# Shaping a minibinder against a phage head-tail adapter protein

The target is a phage head-tail adapter protein from Enterococcaceae, or possibly one domain of it. Its binding site spans strands and neighbouring loops, where hydrophobic side chains lie among many acidic ones.

Target sequence: MFDLEVTLLHQDGFTENKVGDKVPLYKEIEIFAKELPISRSEYYFAGQANIEISRLIVIHPFEYANEKILKIEGEQYSVIKQYKVDNENLELTLKQKVGNK

The binder is a 93-residue miniprotein that lays two helices against this site.

Starting design: HHNLNTPKAKALQAEIAELEGIVAVYEKKWKDYFALQRDLRKQLKAVPDQDSPEAKKLRAQISDATGSHGMYRMMSIAVSNKLHAVKEELAKQ

Backbone model:
């Protein structure tokens, strides 16, 4: 059931770029997830708002530390919504970054 | 310029080294448990009867490995947060 490999990008400190701005460092943390189909209503809502909702996944709540970014099969996604269904199932709604992935 | 020869700076540097060692141990642990999960899931997919005692045993092993992976991952995150706080304190010296 939970057999999709997902990489969480967990913020782990900062570095500075050449102009002195703080840039987050990320630790990549691999977990297993289950993918669910996007509902028709979520698809139509995203189209009306001009938002690309690409994937819906389920993970265990204890595996999540509020990471905002994750990767699936090398593609980067933003977590735009989280919903705890029960103590074993946390739903994450993901948007893929269009263009400069 | 920071003065890294004070007793406080030296104590912070020693604490950083200790915490980095602990983080490395916890990271190795959760990475090993993730690899175990991957191997057990591969074995489970190869079992012809998914209702068999063998499949049930593999699912229990996956559950145990998943719990261990999560425990060491959260322990690593907690120690890493402490590590960053100590590094911030050293930077103020």
């Amino acid at each position: 059931m939970f057999d999709l490999e997902v990489t969480l990008l967990h913020q782990d400190g900062f570095t500075e770029n050449k102009v002195g701005d703080k840039v987050p460092l990320y630790k990549e943390i691999e977990i297993f997830a289950k993918e669910l189909p996007i509902s028709r209503s979520e698809y139509y809502f995203a189209g009306q708002a001009n938002i690309e909702i690409s994937r819906l996944i389920v993970i265990h709540p204890f595996e999540y530390a509020n990471e905002k970014i994750l990767k699936i099969e090398g593609e980067q996604y933003s977590v735009i919504k989280q919903y705890k269904v029960d103590n074993e199932n946390l739903e994450l709604t993901l948007k893929q970054k269009v263009g400069n992935k | 310029h920071h003065n890294l020869n004070t007793p406080k700076a030296k104590a912070l540097q020693a604490e950083i080294a200790e915490l980095e060692g602990i983080v490395a141990v916890y990271e190795k642990k959760w990475k090993d448990y993730f690899a175990l999960q991957r191997d057990l899931r591969k074995q489970l997919k190869a079992v012809p009867d998914q209702d068999s005692p063998e499949a049930k045993k593999l699912r229990a092993q996956i559950s145990d490995a998943t719990g261990s992976h999560g425990m060491y991952r959260m322990m690593s995150i907690a120690v890493s947060n402490k590590l960053h706080a100590v590094k911030e304190e050293l930077a103020k010296q």

All structures and binding changes here are computed predictions, not measurements. Each mutant makes one edit to the binder's running best, initially the starting design.

## Glu27→Asp

Problem: In helix 1, binder Glu27 rests against target Lys27 and forms a salt bridge with it. What happens if the acid is shortened to aspartate?

Solution: Predicted binding is improved, and this mutant becomes the running best. Asp27 keeps the bridge. Binder Ser76 gains a hydrogen bond to the same lysine, and target Glu30 gains contact with binder Trp30 while losing its bridge to binder Arg38. The shorter acid may hold the lysine in a more useful position.

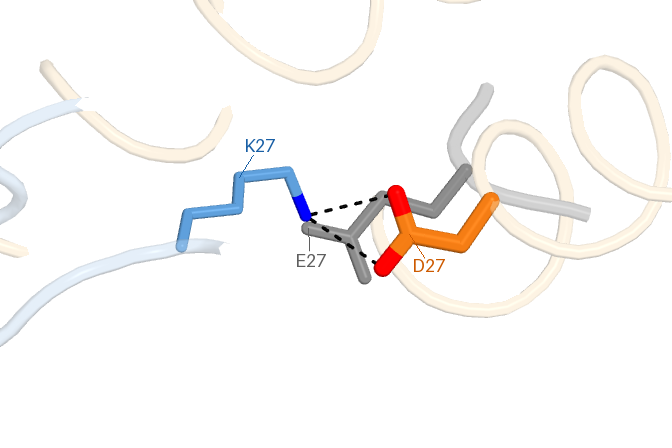
Glu27→Asp beside target Lys27, with the old side chain gray, the new one orange and target residues blue. The close-ups each come from a single predicted structure, whose polar contacts are dashed; only those that persist from model to model count as bonds in the text.

## Gln37→Leu

Problem: Binder Gln37, in helix 1, lies against target Phe32. Does that ring prefer a hydrophobic leucine?

Solution: The mutant comes out behind in the prediction. Leucine still touches Phe32, so perhaps its branched end fits less comfortably than glutamine's slender chain.

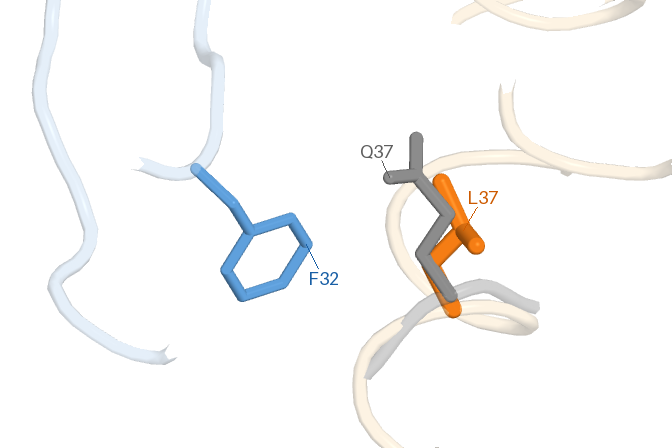
Gln37→Leu beside target Phe32.

## Arg38→Gln

Problem: Binder Arg38, in helix 1, forms a salt bridge with target Glu5 and touches target Phe32. Can neutral glutamine do the job?

Solution: Predicted binding is greatly reduced. Gln38 touches both residues and hydrogen-bonds to Glu5, but the salt bridge is gone. Positive charge probably matters on this acidic patch.

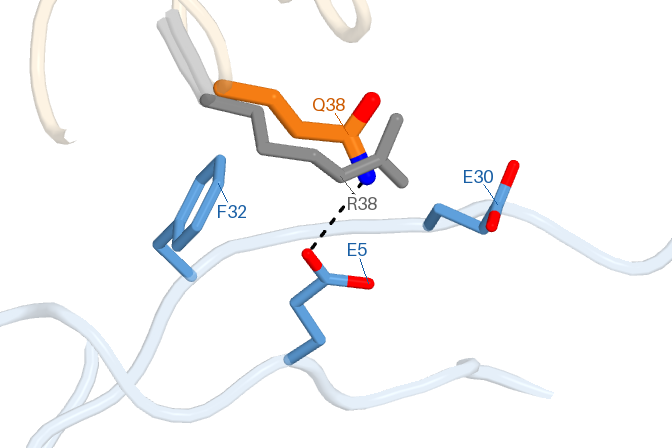
Arg38→Gln with target Glu5, Glu30 and Phe32.

## Gly70→Leu

Problem: Binder Gly70, in helix 2, only grazes target Phe62. What does adding a leucine side chain do?

Solution: It puts the mutant far behind in the prediction. Leu70 reaches target His60 and Phe62, but the binder shifts. Although some contacts form elsewhere, binder Asp27 loses its bridge to target Lys27, and binder Trp30 and Arg41 lose packing against target Glu30 and Phe2, respectively. The original arrangement seems to lack room for leucine.

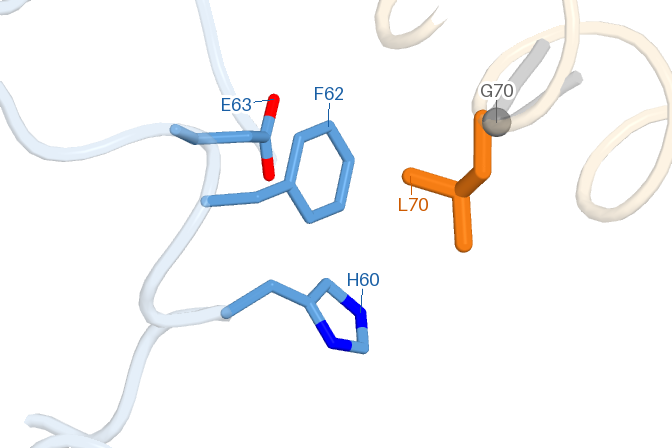
Gly70→Leu with target His60, Phe62 and Glu63, the old binder overlaid on the new pose.

## Phe34→Arg

Problem: Binder Phe34, in helix 1, nestles among target Glu5, Glu30, Ile31 and Phe32. With acids so close, how does arginine fare?

Solution: Predicted binding is sharply reduced. The binder cannot be placed reliably, so there are no new contacts to interpret. A flexible, charged chain is probably a poor substitute for the ring's broad packing surface.

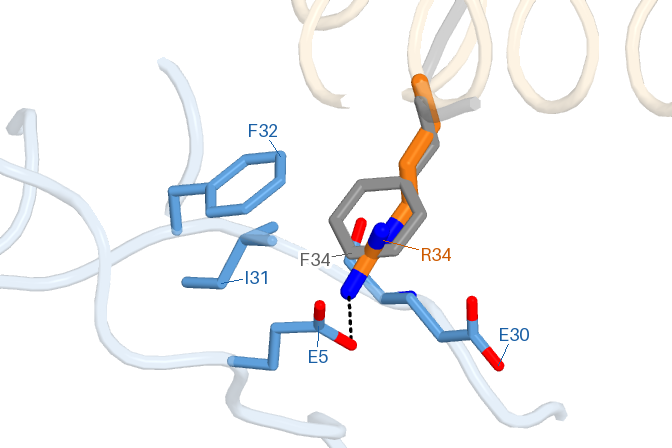
Phe34→Arg with target Glu5, Glu30, Ile31 and Phe32.

## Lys45→His

Problem: Binder Lys45, late in helix 1, touches target Asp3 and pairs with its charge. What changes with histidine?

Solution: Predicted binding is essentially unchanged, and Lys45 stays. His45 hydrogen-bonds to Asp3 and lies against both it and target Met1, which may offset the missing salt bridge.

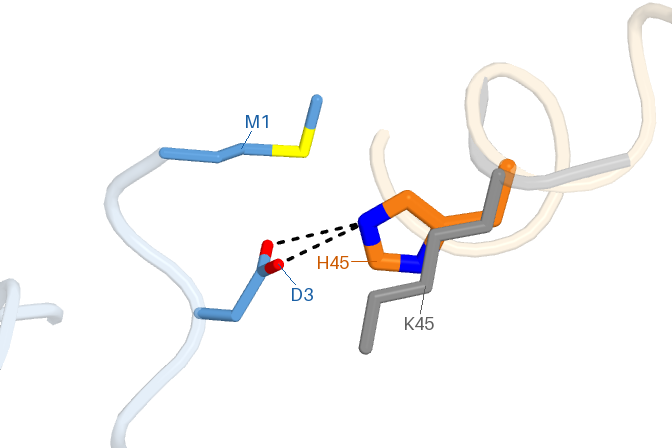
Lys45→His with target Met1 and Asp3.

## Phe34→Val

Problem: Consider binder Phe34 again, against target Glu5, Glu30, Ile31 and Phe32. Does a compact hydrophobic valine suit this spot?

Solution: This mutant falls far behind in the prediction, and no trustworthy bound arrangement emerges. Hydrophobicity alone appears insufficient, since valine is probably too small to cover what the ring covers.

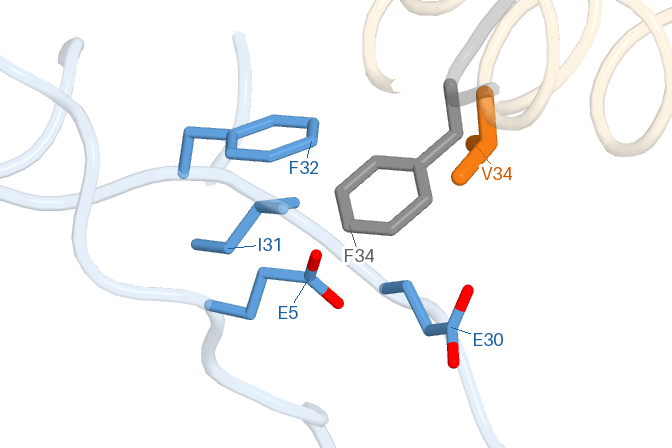
Phe34→Val with target Glu5, Glu30, Ile31 and Phe32.

## His84→Asn

Problem: In the running best, His84 of helix 2 leans on target Gly13. What follows from exchanging its ring for asparagine's amide?

Solution: The mutant comes out ahead in the prediction, so Asn84 joins Asp27 in the running best. It trades the Gly13 contact for a hydrogen bond to target Asp12. A small donor plausibly meets this carboxylate at a better angle.

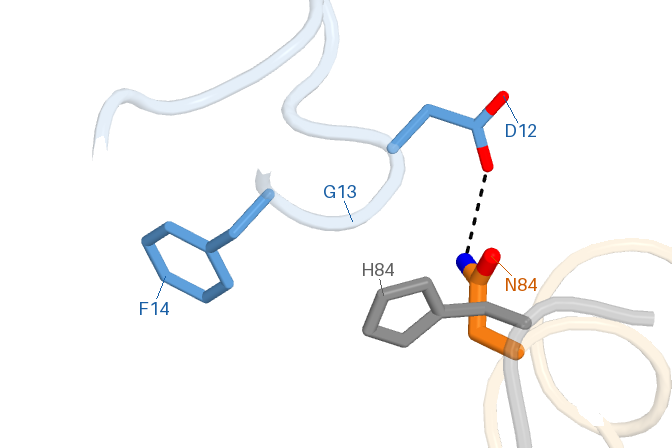
His84→Asn with target Asp12, Gly13 and Phe14.

## Gln37→Val

Problem: Binder Gln37 still rests on target Phe32. How does valine, which branches next to the backbone, compare?

Solution: Predicted binding is much reduced. Val37 keeps the contact, but the binder settles differently. Its Arg41 moves its packing from target Phe2 to Asp3, its Lys45 loses the bridge to Asp3, and its Arg73 loses a hydrogen bond to the backbone of target Glu63. Together with leucine, this suggests that glutamine's reach or polarity suits the position better than a branched hydrocarbon.

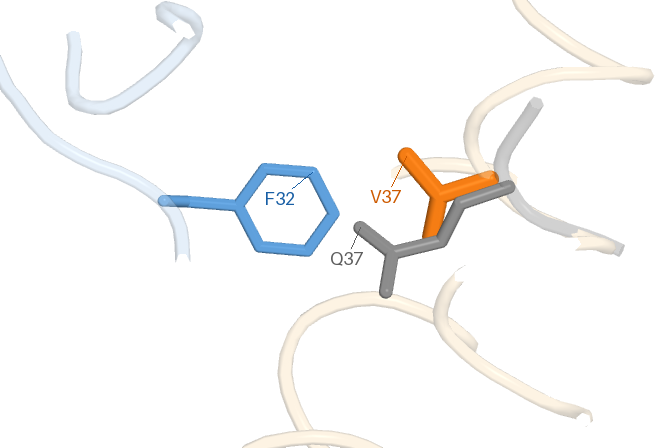
Gln37→Val beside target Phe32, the old binder overlaid on the new pose.

## His69→Arg

Problem: Binder His69, in helix 2, hydrogen-bonds to the backbone of target Glu30. Would this acidic target favor arginine here?

Solution: The prediction places the mutant far behind. Arg69 keeps the bond, touches target Ile31 and forms a salt bridge with target Glu63. Meanwhile, binder Arg73 and Ile77 lose packing against target Glu63 and Ile29, respectively. The longer chain may disturb its neighbours more than the new bridge can repay.

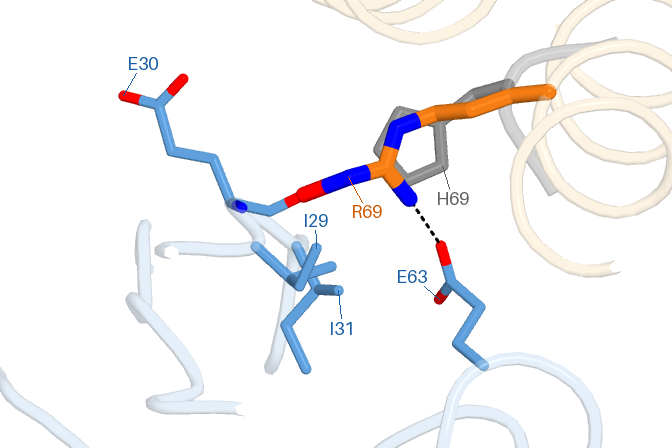
His69→Arg with target Ile29, Glu30, Ile31 and Glu63.

## Ser80→His

Problem: Binder Ser80, in helix 2, makes only glancing contact with target Asp12 and Lys27. What does the larger histidine bring?

Solution: Predicted binding is strongly reduced. His80 lies against both residues and hydrogen-bonds to Asp12, so the contacts do not explain the loss.

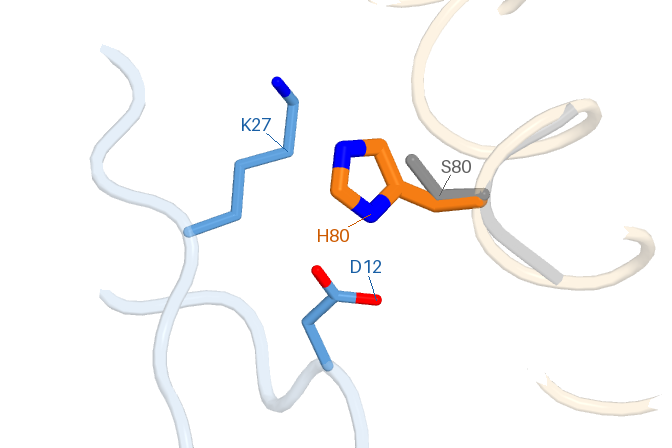
Ser80→His with target Asp12 and Lys27.

## Trp30→Arg

Problem: Binder Trp30, in helix 1, covers target Ile29 and Glu30. What if arginine replaces this large aromatic?

Solution: The two come out about level in the prediction, and Trp30 is retained. Arg30 touches only Ile29, while binder Ser80 gains a hydrogen bond to target Lys27. Arginine's long stem may supply enough of the packing.

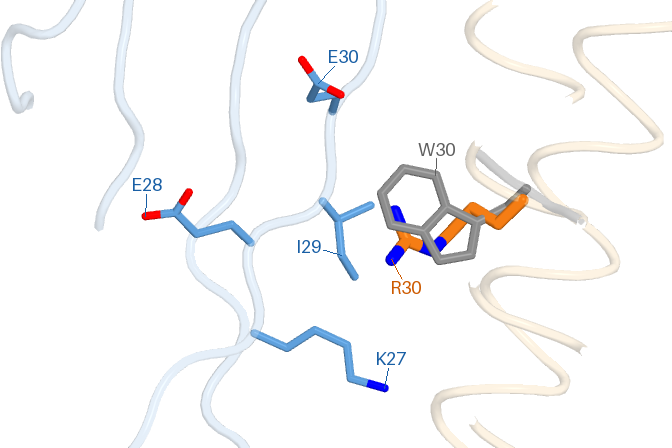
Trp30→Arg with target Lys27, Glu28, Ile29 and Glu30.

## Met74→Phe

Problem: Binder Met74, in helix 2, just brushes target Phe62. Does offering that loop an aromatic partner make a difference?

Solution: Predicted binding is about the same, so Met74 remains. Phe74 does settle against Phe62, but the added contact apparently brings little net benefit.

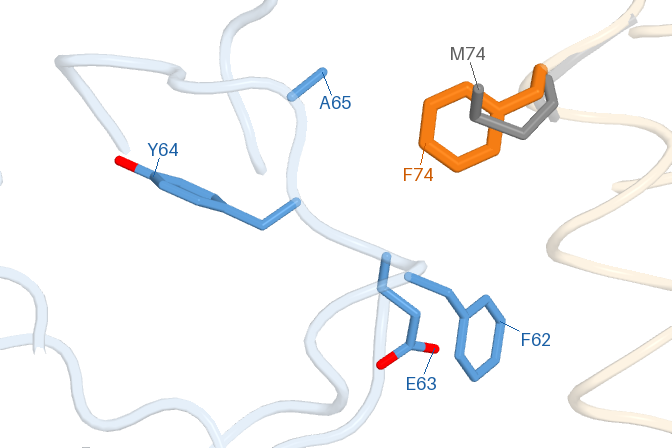
Met74→Phe with target Phe62, Glu63, Tyr64 and Ala65.

## Arg41→Met

Problem: Binder Arg41, in helix 1, lies against target Phe2 and Phe32 and hydrogen-bonds to the Phe2 backbone. How does uncharged methionine perform?

Solution: The edit leaves predicted binding practically unchanged and is not carried forward. Met41 loses the hydrogen bond but touches both phenylalanines and target Asp3. Packing by a long chain may matter more here than charge.

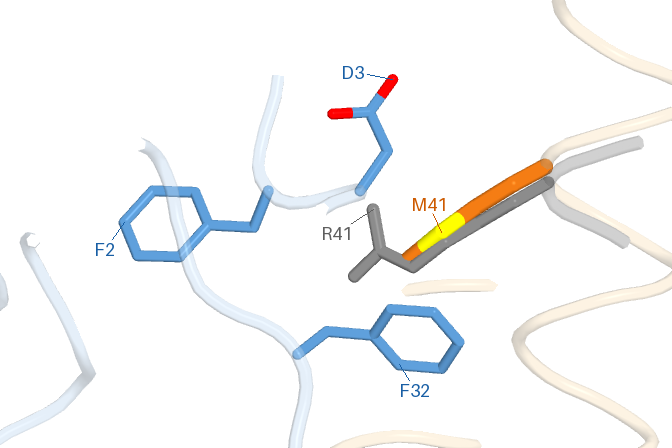
Arg41→Met with target Phe2, Asp3 and Phe32.

## Pro48→Glu

Problem: Binder Pro48 sits in a loop and has no lasting contact with the target. Does a flexible, negatively charged glutamate alter anything?

Solution: Predicted binding holds steady, and the running best keeps proline. Glu48 finds no consistent partner either, probably because it lies away from the interface.

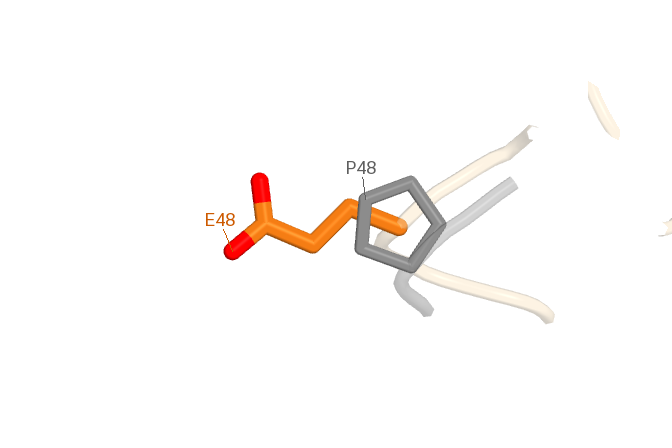
Pro48→Glu, with no target residue near enough to draw.

## Phe34→Tyr

Problem: Tyrosine adds a hydroxyl to binder Phe34, whose ring meets target Glu5, Glu30, Ile31 and Phe32. How does the site respond?

Solution: Predicted binding is reduced, though less severely than with arginine or valine. Tyr34 preserves the packing and adds a hydrogen bond to Glu5. The ring seems to maintain the fit, while the hydroxyl may cost more in crowding or lost hydration than its bond returns.

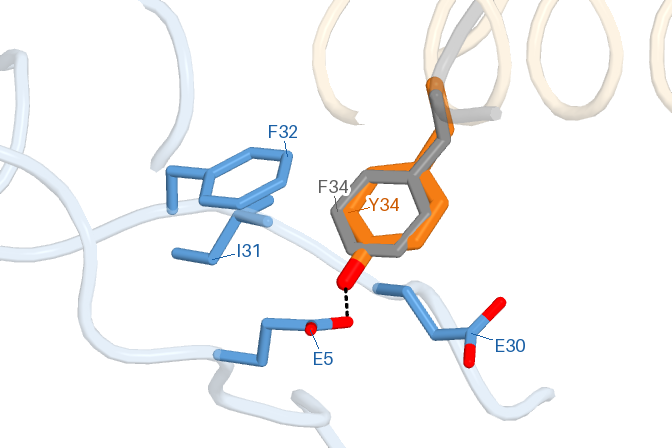
Phe34→Tyr with target Glu5, Glu30, Ile31 and Phe32.

## Phe34→Lys

Problem: Lysine offers a hydrocarbon stem and a positive tip. Can it take over from binder Phe34 against target Glu5, Glu30, Ile31 and Phe32?

Solution: The mutant lands far behind in the prediction, with its placement on the target uncertain. As with the other replacements, the likeliest reading is that this spot prefers a flat, nonpolar ring.

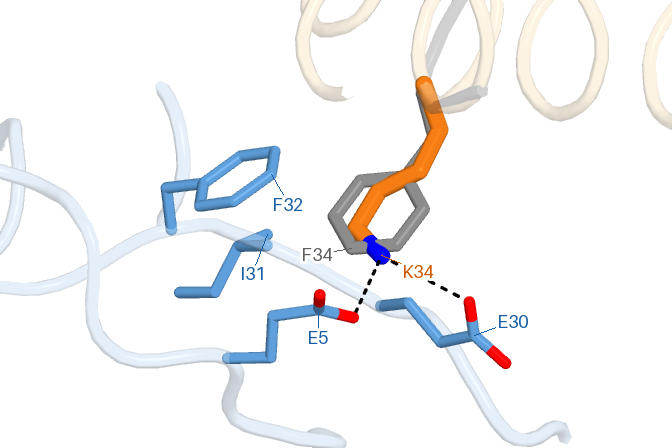
Phe34→Lys with target Glu5, Glu30, Ile31 and Phe32.

## Arg73→Ile

Problem: Binder Arg73, in helix 2, touches target Ile29 and Glu63 and hydrogen-bonds to the Glu63 backbone. What happens with a shorter, nonpolar isoleucine?

Solution: Predicted binding is improved, and Ile73 enters the running best. It keeps only the Ile29 contact, but binder His69 and Met74 now lie against target Glu63, and His69 also hydrogen-bonds to it. Isoleucine probably matches the hydrophobic Ile29 while leaving Glu63 free for these neighbours.

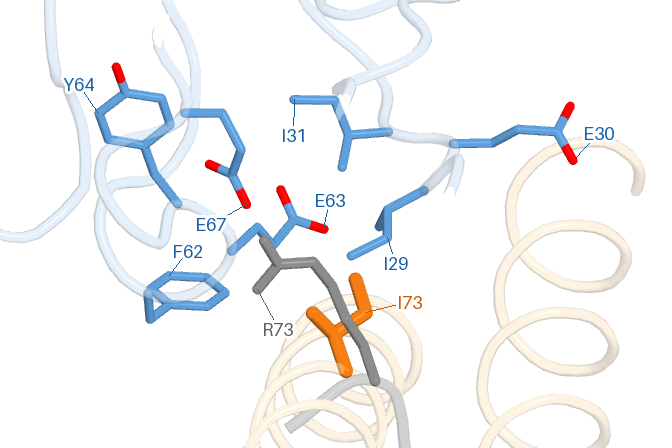
Arg73→Ile with nearby target residues, including Ile29, Glu63 and Glu67.

## What this target wants from a binder

The best design overall combines Glu27→Asp, His84→Asn and Arg73→Ile. It comes out far ahead of the start in the prediction, and its interface is modelled with confidence.

Final design: HHNLNTPKAKALQAEIAELEGIVAVYDKKWKDYFALQRDLRKQLKAVPDQDSPEAKKLRAQISDATGSHGMYIMMSIAVSNKLNAVKEELAKQ

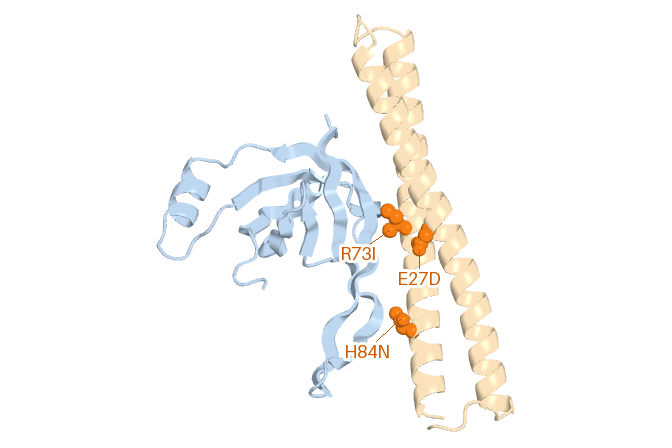
The whole final complex, with the target pale blue, the binder pale orange and side chains that differ from the start as orange spheres.

On binder helix 1, the predictions favor phenylalanine at 34, spread across target Glu5, Glu30, Ile31 and Phe32. Around it, they favor glutamine at 37 against target Phe32, arginine at 38 paired with target Glu5, and a short acid at 27 for target Lys27. Binder positions 30, 41 and 45 each tolerate the replacement tried, as does loop position 48.

On helix 2, the predictions favor histidine at 69 for target Glu63 and the Glu30 backbone, a compact hydrophobic residue at 73 for target Ile29, and a small amide at 84 for target Asp12. Binder position 74 accepts methionine or phenylalanine.

They argue against replacing the binder's Phe34, placing branched hydrocarbons at 37, removing the charge at 38, or adding bulk at 69, 70 or 80. Those bulkier side chains all make new contacts and still reduce predicted binding, so an added contact is best judged alongside the fit of the whole interface.